# Editing a minibinder against a Bipolaris UBA domain-containing protein

Our target is a UBA domain-containing protein from Bipolaris, or possibly one domain of it: MSSRLIFLIIYAAPQGRRAHFSIWVPEEEDAPEGTIIHVIGGPPFGFKLEFKRKYKPEATQRIKQVIPIGSVLAEHLHHSGSNPGAQDMPRNNLERAATQIQPPRANPDFLTIQTASSDCQTWMLEYVRRLIALGYLDEAAIDIVQSNQDPPQVGIGLRSVADAQKKTNSPETVESGFGRSEQA

We start from this 72-residue minibinder: MITEEELLKLLEEKVTEEIKKDPENASIEGAYFDLSFDFDEEILQIFGNDEYKFAKKLMEIFEKVKERLKNQ

Computed backbone of the complex, before any changes:
Amino acid sequence: MSSRLIFLIIYAAPQGRRAHFSIWVPEEEDAPEGTIIHVIGGPPFGFKLEFKRKYKPEATQRIKQVIPIGSVLAEHLHHSGSNPGAQDMPRNNLERAATQIQPPRANPDFLTIQTASSDCQTWMLEYVRRLIALGYLDEAAIDIVQSNQDPPQVGIGLRSVADAQKKTNSPETVESGFGRSEQA
Amino acid sequence: MITEEELLKLLEEKVTEEIKKDPENASIEGAYFDLSFDFDEEILQIFGNDEYKFAKKLMEIFEKVKERLKNQ
């Protein structure tokens, strides 16, 4: 009855953009590499399911959070197939569940983005709900995903001038102890 | 401040790297995803909020690079 901790990885987005969500499944307990399960793309092309193999979260230069999302019984992570070259082919029960969730389609009409847009975050919520319904993941996982979701309005349309020019507020920057006073 | 020509050249270099690295699994969805993240400010400067215009240029680059590498 062994189980393996799996993770939600949240990649920080540029200002005004939505964060990217992925599930990361280590190859073994505490392994430095494993498989990413996520959808990639965007409104002009739609999204596609990707299983990114041999992924090392520590090798990326992108700013990210790696959050435990729950433990999965090893039997659901058991490789039941011999198709190492097929990127899209699921290798275990967790991955097969991902293929049951339709990736968001291309949105040729950008005006509908605010009313019914789907993206990687909404897909991830549906995926986690499916894993819970199958009994693969504990109910608590849904709260972890939901608490990290961006509001629906983030990342659509125009970026405000303030967002584009937003300055970080750090202790050194705020005090500006080295800044010059007003000059005559 | 980057010109459109300079940005498109950088995008082409990155698409070339991605396709060479993993030619079987490189995709327009993946390129759009990665390059939108990495060049967000430059894309906004050149294309504004017209992500479809950006997407069209990126597809042209992607197909051009695929054809070029096919001959190597």

The site includes a target loop from Gly41 to Phe45, rich in glycine and proline. Around it lie Pro14, His20, Ile40 and the positively charged Arg17, Lys48, Lys52 and Arg62. The binder meets this surface mainly with its second and third helices.

All structures and binding effects here are predictions, not experimental observations. We compare each variant with the baseline, the best design so far.

## N25F and N49D

With the loop edits N25F and N49D, predicted binding is weaker. Binder position 25 trades a hydrogen bond to target Gln87 for contact with Asp88, while position 49 loosens against target Leu158. Salt bridges to target Arg17 and Arg62 also disappear, so the cost may extend beyond the loops.

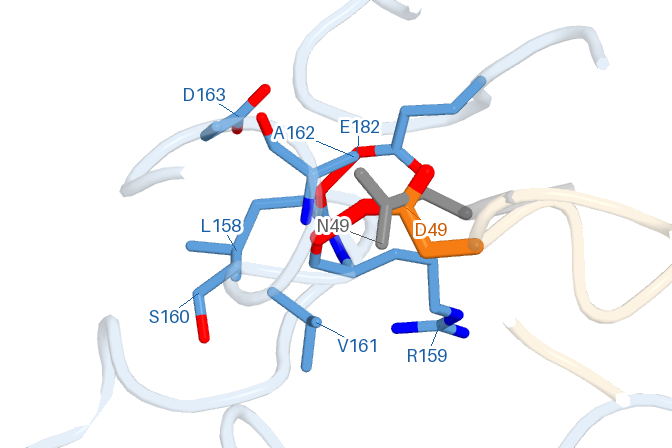
N49D near target Leu158 and Arg159, with the old binder overlaid on the new pose: old side chain gray, new orange, target blue. Dashes in these pictures mark polar contacts in a single prediction; a bond that most other predictions lack is treated as absent in the text.

## Y32M, E51K and Y52H

The calculation strongly disfavors Y32M, E51K and Y52H. All three original side chains touch target Pro44, and binder Tyr52 also hydrogen-bonds to the backbone of target Asn107. The variant has no reliable placement, so its new contacts are unknown.

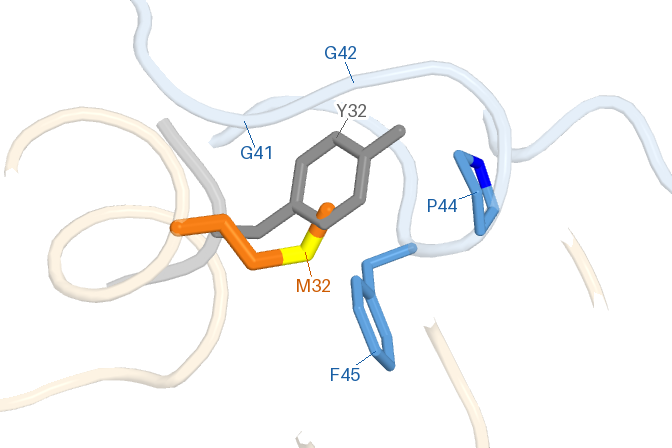
Y32M overlaid on the earlier pose, beside target Gly41, Gly42, Pro44 and Phe45.

## D40W and A55M

Computed binding goes down sharply with D40W and A55M. Binder Trp40 reaches target Leu158 and Val161, and binder Met55 reaches target Phe110. But the salt bridge to target Arg17 goes and the binder shifts, suggesting that the added bulk fits poorly.

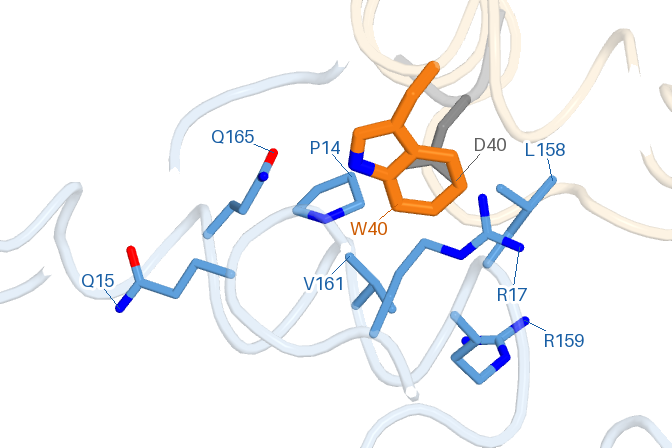
D40W among target Pro14, Arg17, Leu158 and Val161.

## E24V and Y32L

Predicted affinity is much lower with E24V and Y32L. Binder position 24 makes no lasting contact either way. Binder Tyr32 lies across target Gly41, Gly42, Pro44 and Phe45, whereas leucine keeps only Phe45, and the pose moves. A flat ring probably suits the exposed glycine backbone better.

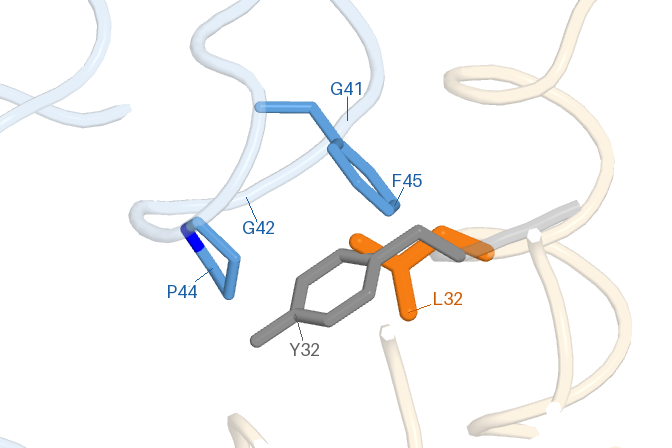
Y32L beside target Gly41, Gly42, Pro44 and Phe45.

## E29Q, Y32F and F37Y

E29Q, Y32F and F37Y leave predicted binding essentially unchanged, so the baseline stays. Binder Gln29 gains a hydrogen bond to the backbone of target Phe45, and binder Phe32 preserves the loop contacts. Position 37, however, loses target Ala12, Ala13 and Pro14. Gain and loss may cancel.

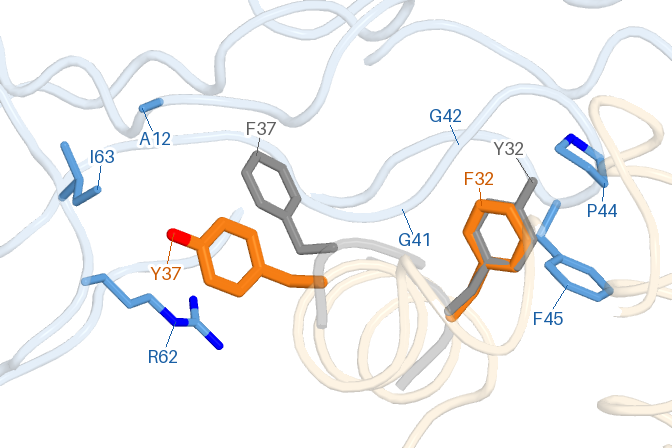
F37Y and Y32F with target Ala12, Pro44, Phe45 and Arg62.

## F33H, S36Q and N49I

Together, F33H, S36Q and N49I are expected to reduce affinity. Binder His33 keeps target His20 and Ile40, but binder Gln36 only grazes the surface, and position 49 leaves target Leu158. The binder shifts and loses salt bridges to target Arg17 and Arg62, which may outweigh contacts gained elsewhere.

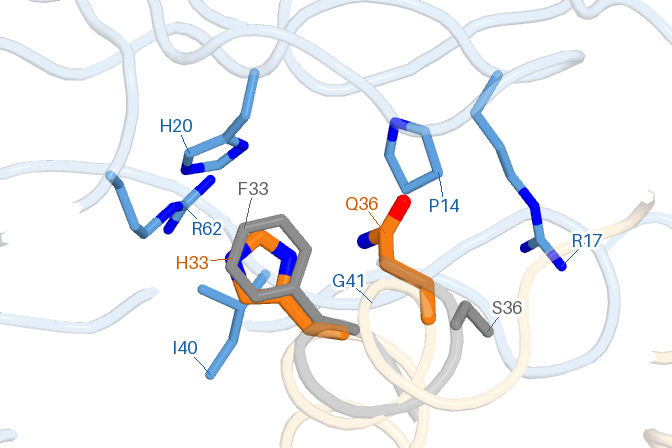
F33H and S36Q near target Pro14, Arg17, His20 and Ile40.

## Y32I and D34E

Predicted binding is far weaker with Y32I and D34E. In the baseline, binder Tyr32 covers the glycine-rich loop and binder Asp34 pairs with target Arg62. No dependable pose emerges, though the earlier leucine result makes the missing ring a suspect.

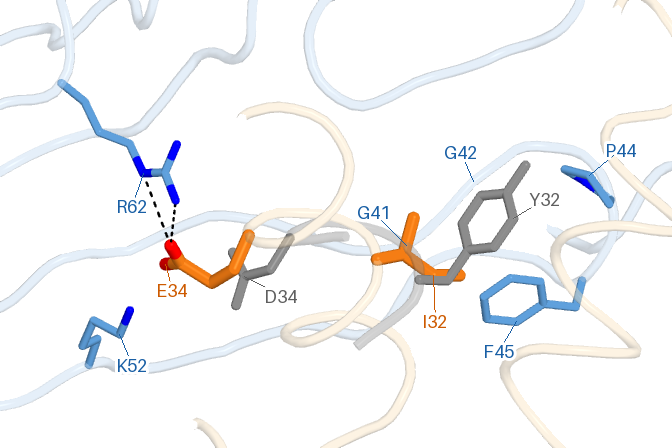
Y32I and D34E with target Gly41, Phe45, Lys52 and Arg62.

## Y52W and A55I

Y52W and A55I, both in the third helix, give much lower predicted affinity. Binder Ile55 still touches target Pro44 and Phe45. Binder Trp52 keeps only target Phe110, losing Pro44, Pro108 and the hydrogen bond to Asn107. The larger ring may not fit where tyrosine does.

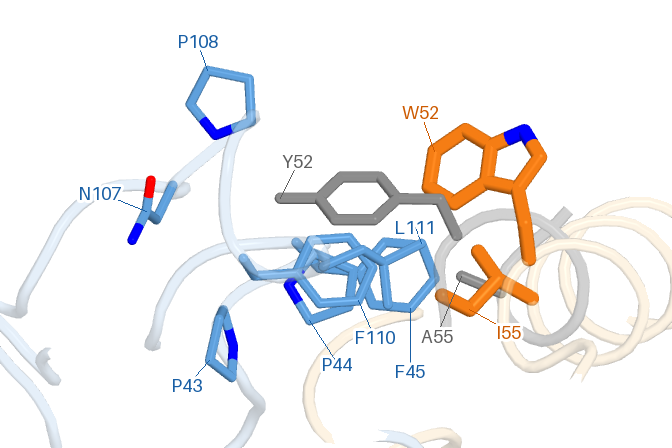
Y52W and A55I near target Pro44, Phe45, Asn107 and Phe110.

## Y32H, S36D and F37G

With Y32H, S36D and F37G, computed binding drops steeply. The edits replace the large rings facing target Phe45 and Pro14 and add a charge, while glycine may destabilize the second helix. Without a trustworthy pose, these remain possibilities.

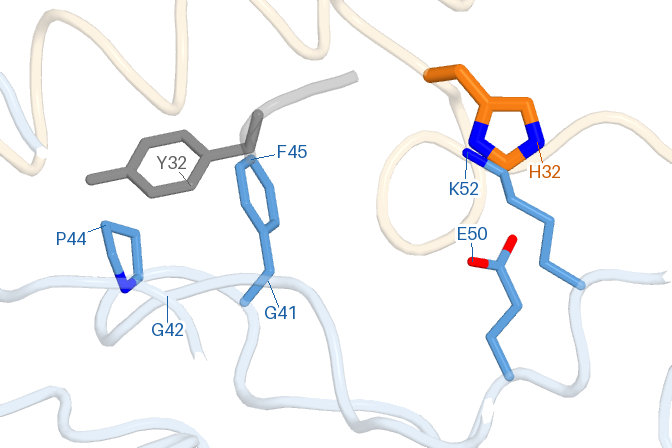
Y32H overlaid on the earlier pose, near target Gly41, Gly42, Pro44 and Phe45.

## E24Y, E29D and E51S

E24Y, E29D and E51S are heavily disfavored by the calculation. Binder Glu29 ordinarily rests against target Gly41 and Lys48, and binder Glu51 against target Pro44. Shorter side chains might fail to reach, but the variant's placement is too uncertain to tell.

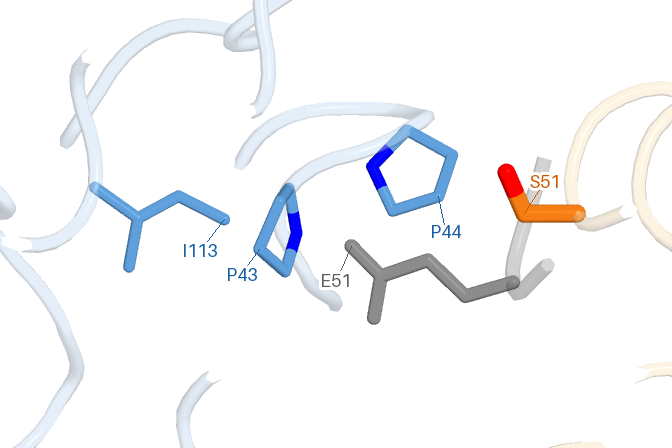
E51S overlaid on the earlier pose, near target Pro43, Pro44 and Ile113.

## F33H and D34E

With F33H and D34E, predicted binding is stronger. Binder His33 touches target His20 and Ile40, as phenylalanine does. Binder Glu34, a carbon longer than aspartate, keeps the salt bridge to target Arg62 and adds one to Lys52, a plausible source of the gain. Notice that we have met both edits in disfavored combinations, so accompanying edits matter. This variant becomes the baseline.

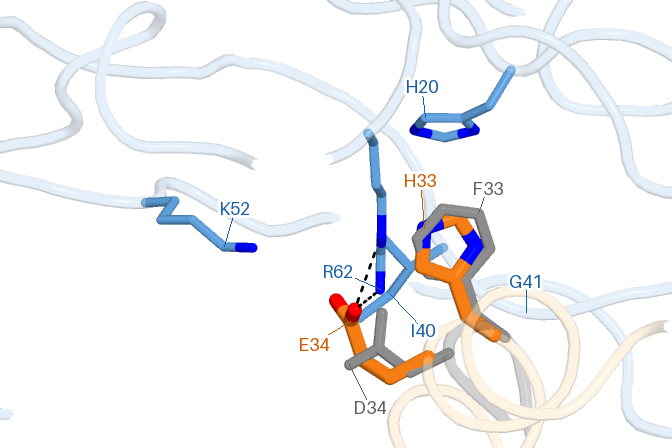
F33H and D34E with target His20, Ile40, Lys52 and Arg62.

## E29Q, Y32F and L44H

Computed binding goes up with E29Q, Y32F and L44H, and all three carry forward. Binder Glu29 touches only target Lys48; glutamine adds Gly41, Phe45 and Phe47, with a hydrogen bond to the Phe45 backbone. Binder Phe32 keeps the loop and adds target Arg17. Position 44 stays against target Gln15, whose backbone now hydrogen-bonds to binder Asp40.

The earlier F37Y may have masked a benefit from E29Q and Y32F, although the baseline and position 44 also differ here.

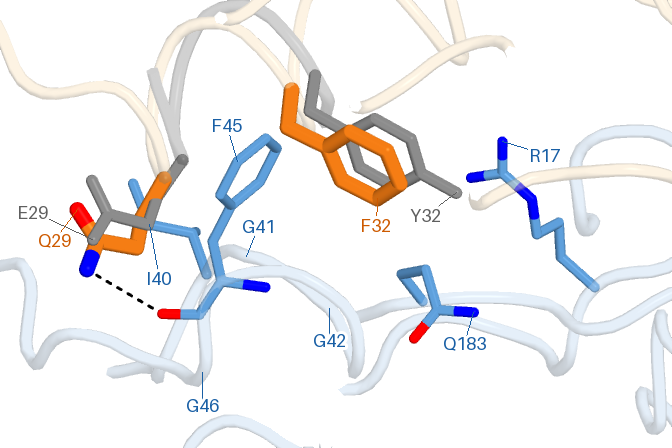
Y32F and E29Q with target Arg17, Gly41, Gly42 and Phe45.

## N25R, E51I and M59W

The calculation favors N25R, E51I and M59W, which join the baseline. Position 25 exchanges a backbone hydrogen bond to target Lys48 for a salt bridge with Asp88. Position 51 gives up a salt bridge with target Arg17, but isoleucine lies against Arg17, Pro43, Pro44 and Gly157, and its backbone hydrogen-bonds to that of Gly157. Binder Trp59 stays on target Phe45, perhaps offering a broader face. We cannot separate their contributions.

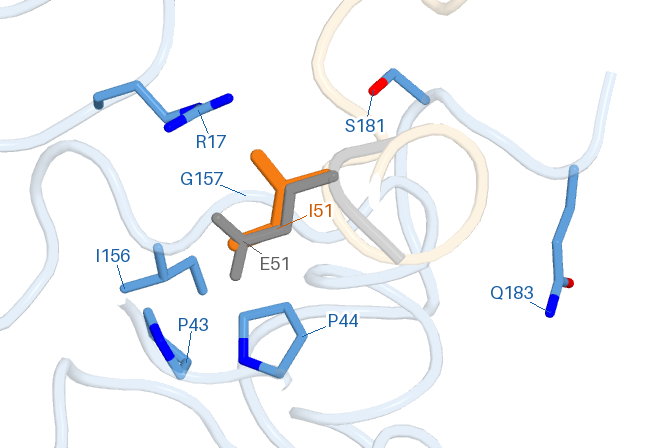
E51I among target Arg17, Pro43, Pro44 and Gly157.

## R25Q, F37M and W59F

Predicted affinity is lower with R25Q, F37M and W59F. Binder Gln25 cannot keep the salt bridge to target Asp88, and binder Met37 loses target His20, while position 59 still meets target Phe45. Binder Ile51 also parts from target Arg17 and Gly157. Any of these losses could matter.

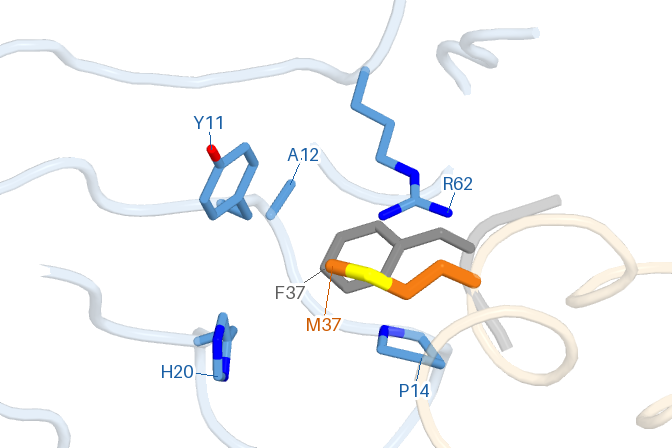
F37M near target Tyr11, Pro14, His20 and Arg62.

## Q29E and D50M

Q29E and D50M are expected to reduce affinity greatly. Binder Asp50 only brushes target Gly157 and Arg159, whereas binder Gln29 hydrogen-bonds to the backbone of target Phe45. Glutamate lacks the amide's hydrogen-bond donor, which may contribute, but there is no reliable pose to check.

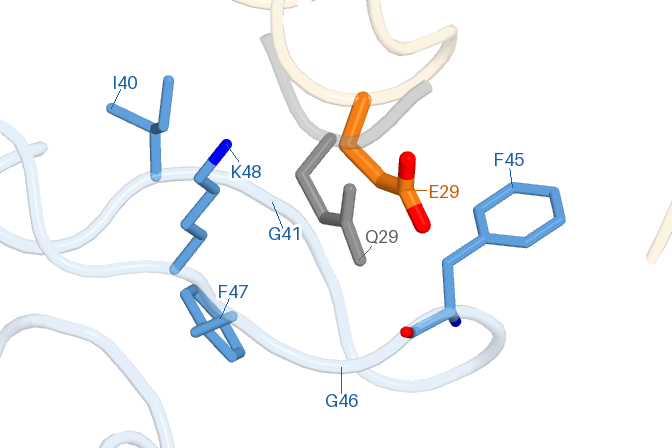
Q29E beside target Gly41, Phe45, Phe47 and Lys48.

## R25Y, F37I and F54L

R25Y, F37I and F54L make predicted binding much weaker. They remove the charge paired with target Asp88 and the ring lying against target Tyr11, Pro14, His20 and Arg62. Binder Phe54 only skims target Arg17. The variant cannot be placed with confidence, leaving the cause unresolved.

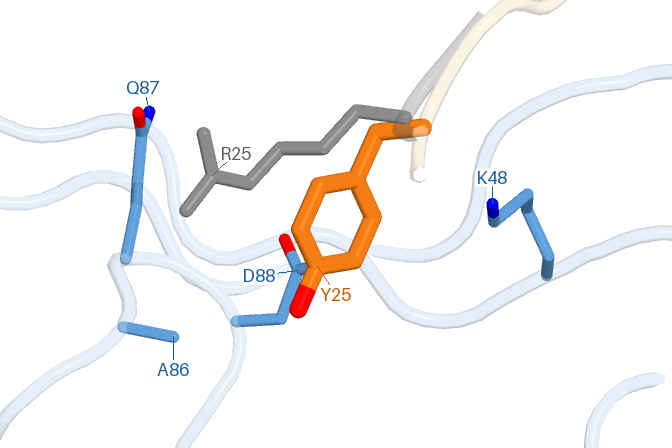
R25Y overlaid on the earlier pose, near target Lys48, Gln87 and Asp88.

## R25M, Q29H and F37Y

Computed binding falls a long way with R25M, Q29H and F37Y. Binder Met25 touches target Asp88 without a salt bridge. Binder His29 retains the hydrogen bond to target Phe45, and binder Tyr37 gains one to the backbone of target Ala12 but loses His20. The pose shifts and the backbone bond to target Gly157 breaks. Apparently the new bond cannot compensate.

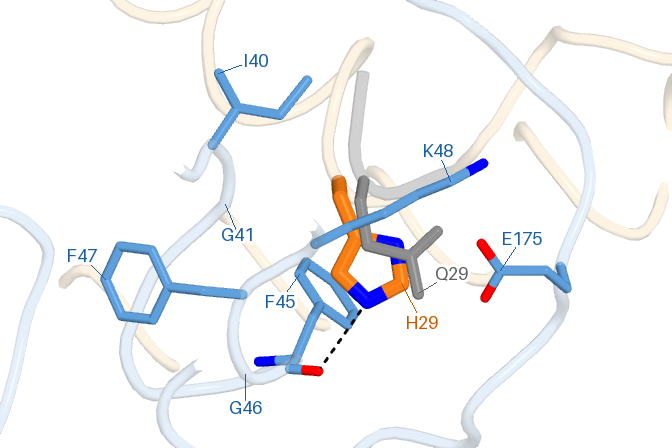
Q29H beside target Ile40, Phe45, Phe47 and Lys48.

## D40T, Y52F and W59F

Predicted affinity is far lower with D40T, Y52F and W59F. Binder Thr40 loses the hydrogen bond to target Gln15, and binder Phe52, lacking a hydroxyl, loses the one to target Asn107 and settles against Phe110 and Leu111. Position 59 keeps target Phe45. Those bonds to the target's backbone may help hold the helices in place.

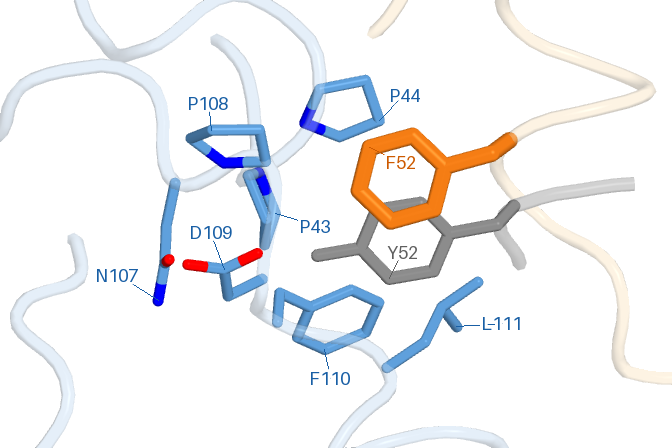
Y52F near target Pro44, Asn107, Pro108 and Phe110.

## What this target wants from a binder

The best design carries N25R, E29Q, Y32F, F33H, D34E, L44H, E51I and M59W. Its predicted binding is far stronger than the starting design's, and its interface is modelled with confidence.

Here is its sequence: MITEEELLKLLEEKVTEEIKKDPERASIQGAFHELSFDFDEEIHQIFGNDIYKFAKKLWEIFEKVKERLKNQ

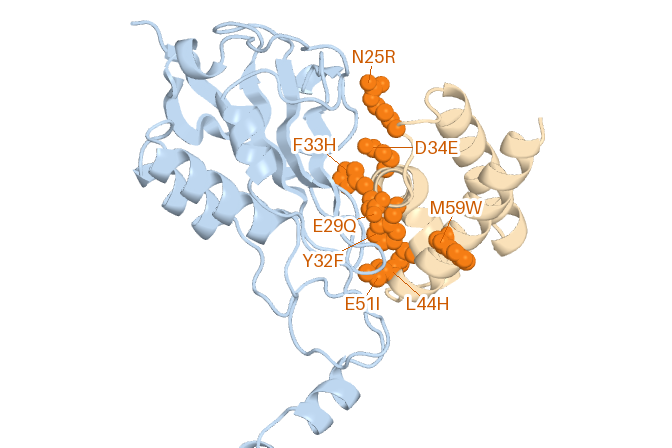
The whole final complex, target pale blue and binder pale orange, with side chains that differ from the start as orange spheres.

The predictions favor an aromatic framework on the binder: phenylalanine or tyrosine at 32 across the target's glycine-rich loop, phenylalanine at 37 against target Pro14 and His20, and tyrosine at 52 reaching from target Pro44 to the Asn107 backbone. Binder Ile28, Ile51, Ala55 and Trp59 complete the cover over target Pro43 to Phe45.

Around this, they favor matched polar groups: arginine at 25 for target Asp88, glutamine at 29 for the target's Phe45 backbone, glutamate at 34 for target Lys52 and Arg62, and aspartate at 40 for the target's Gln15 backbone.

They disfavor variants with aliphatic residues or histidine at 32, nonaromatic residues at 37, a replacement for tyrosine at 52, or extra bulk at 40 and 55. Because every variant combines edits, each of these preferences remains an inference.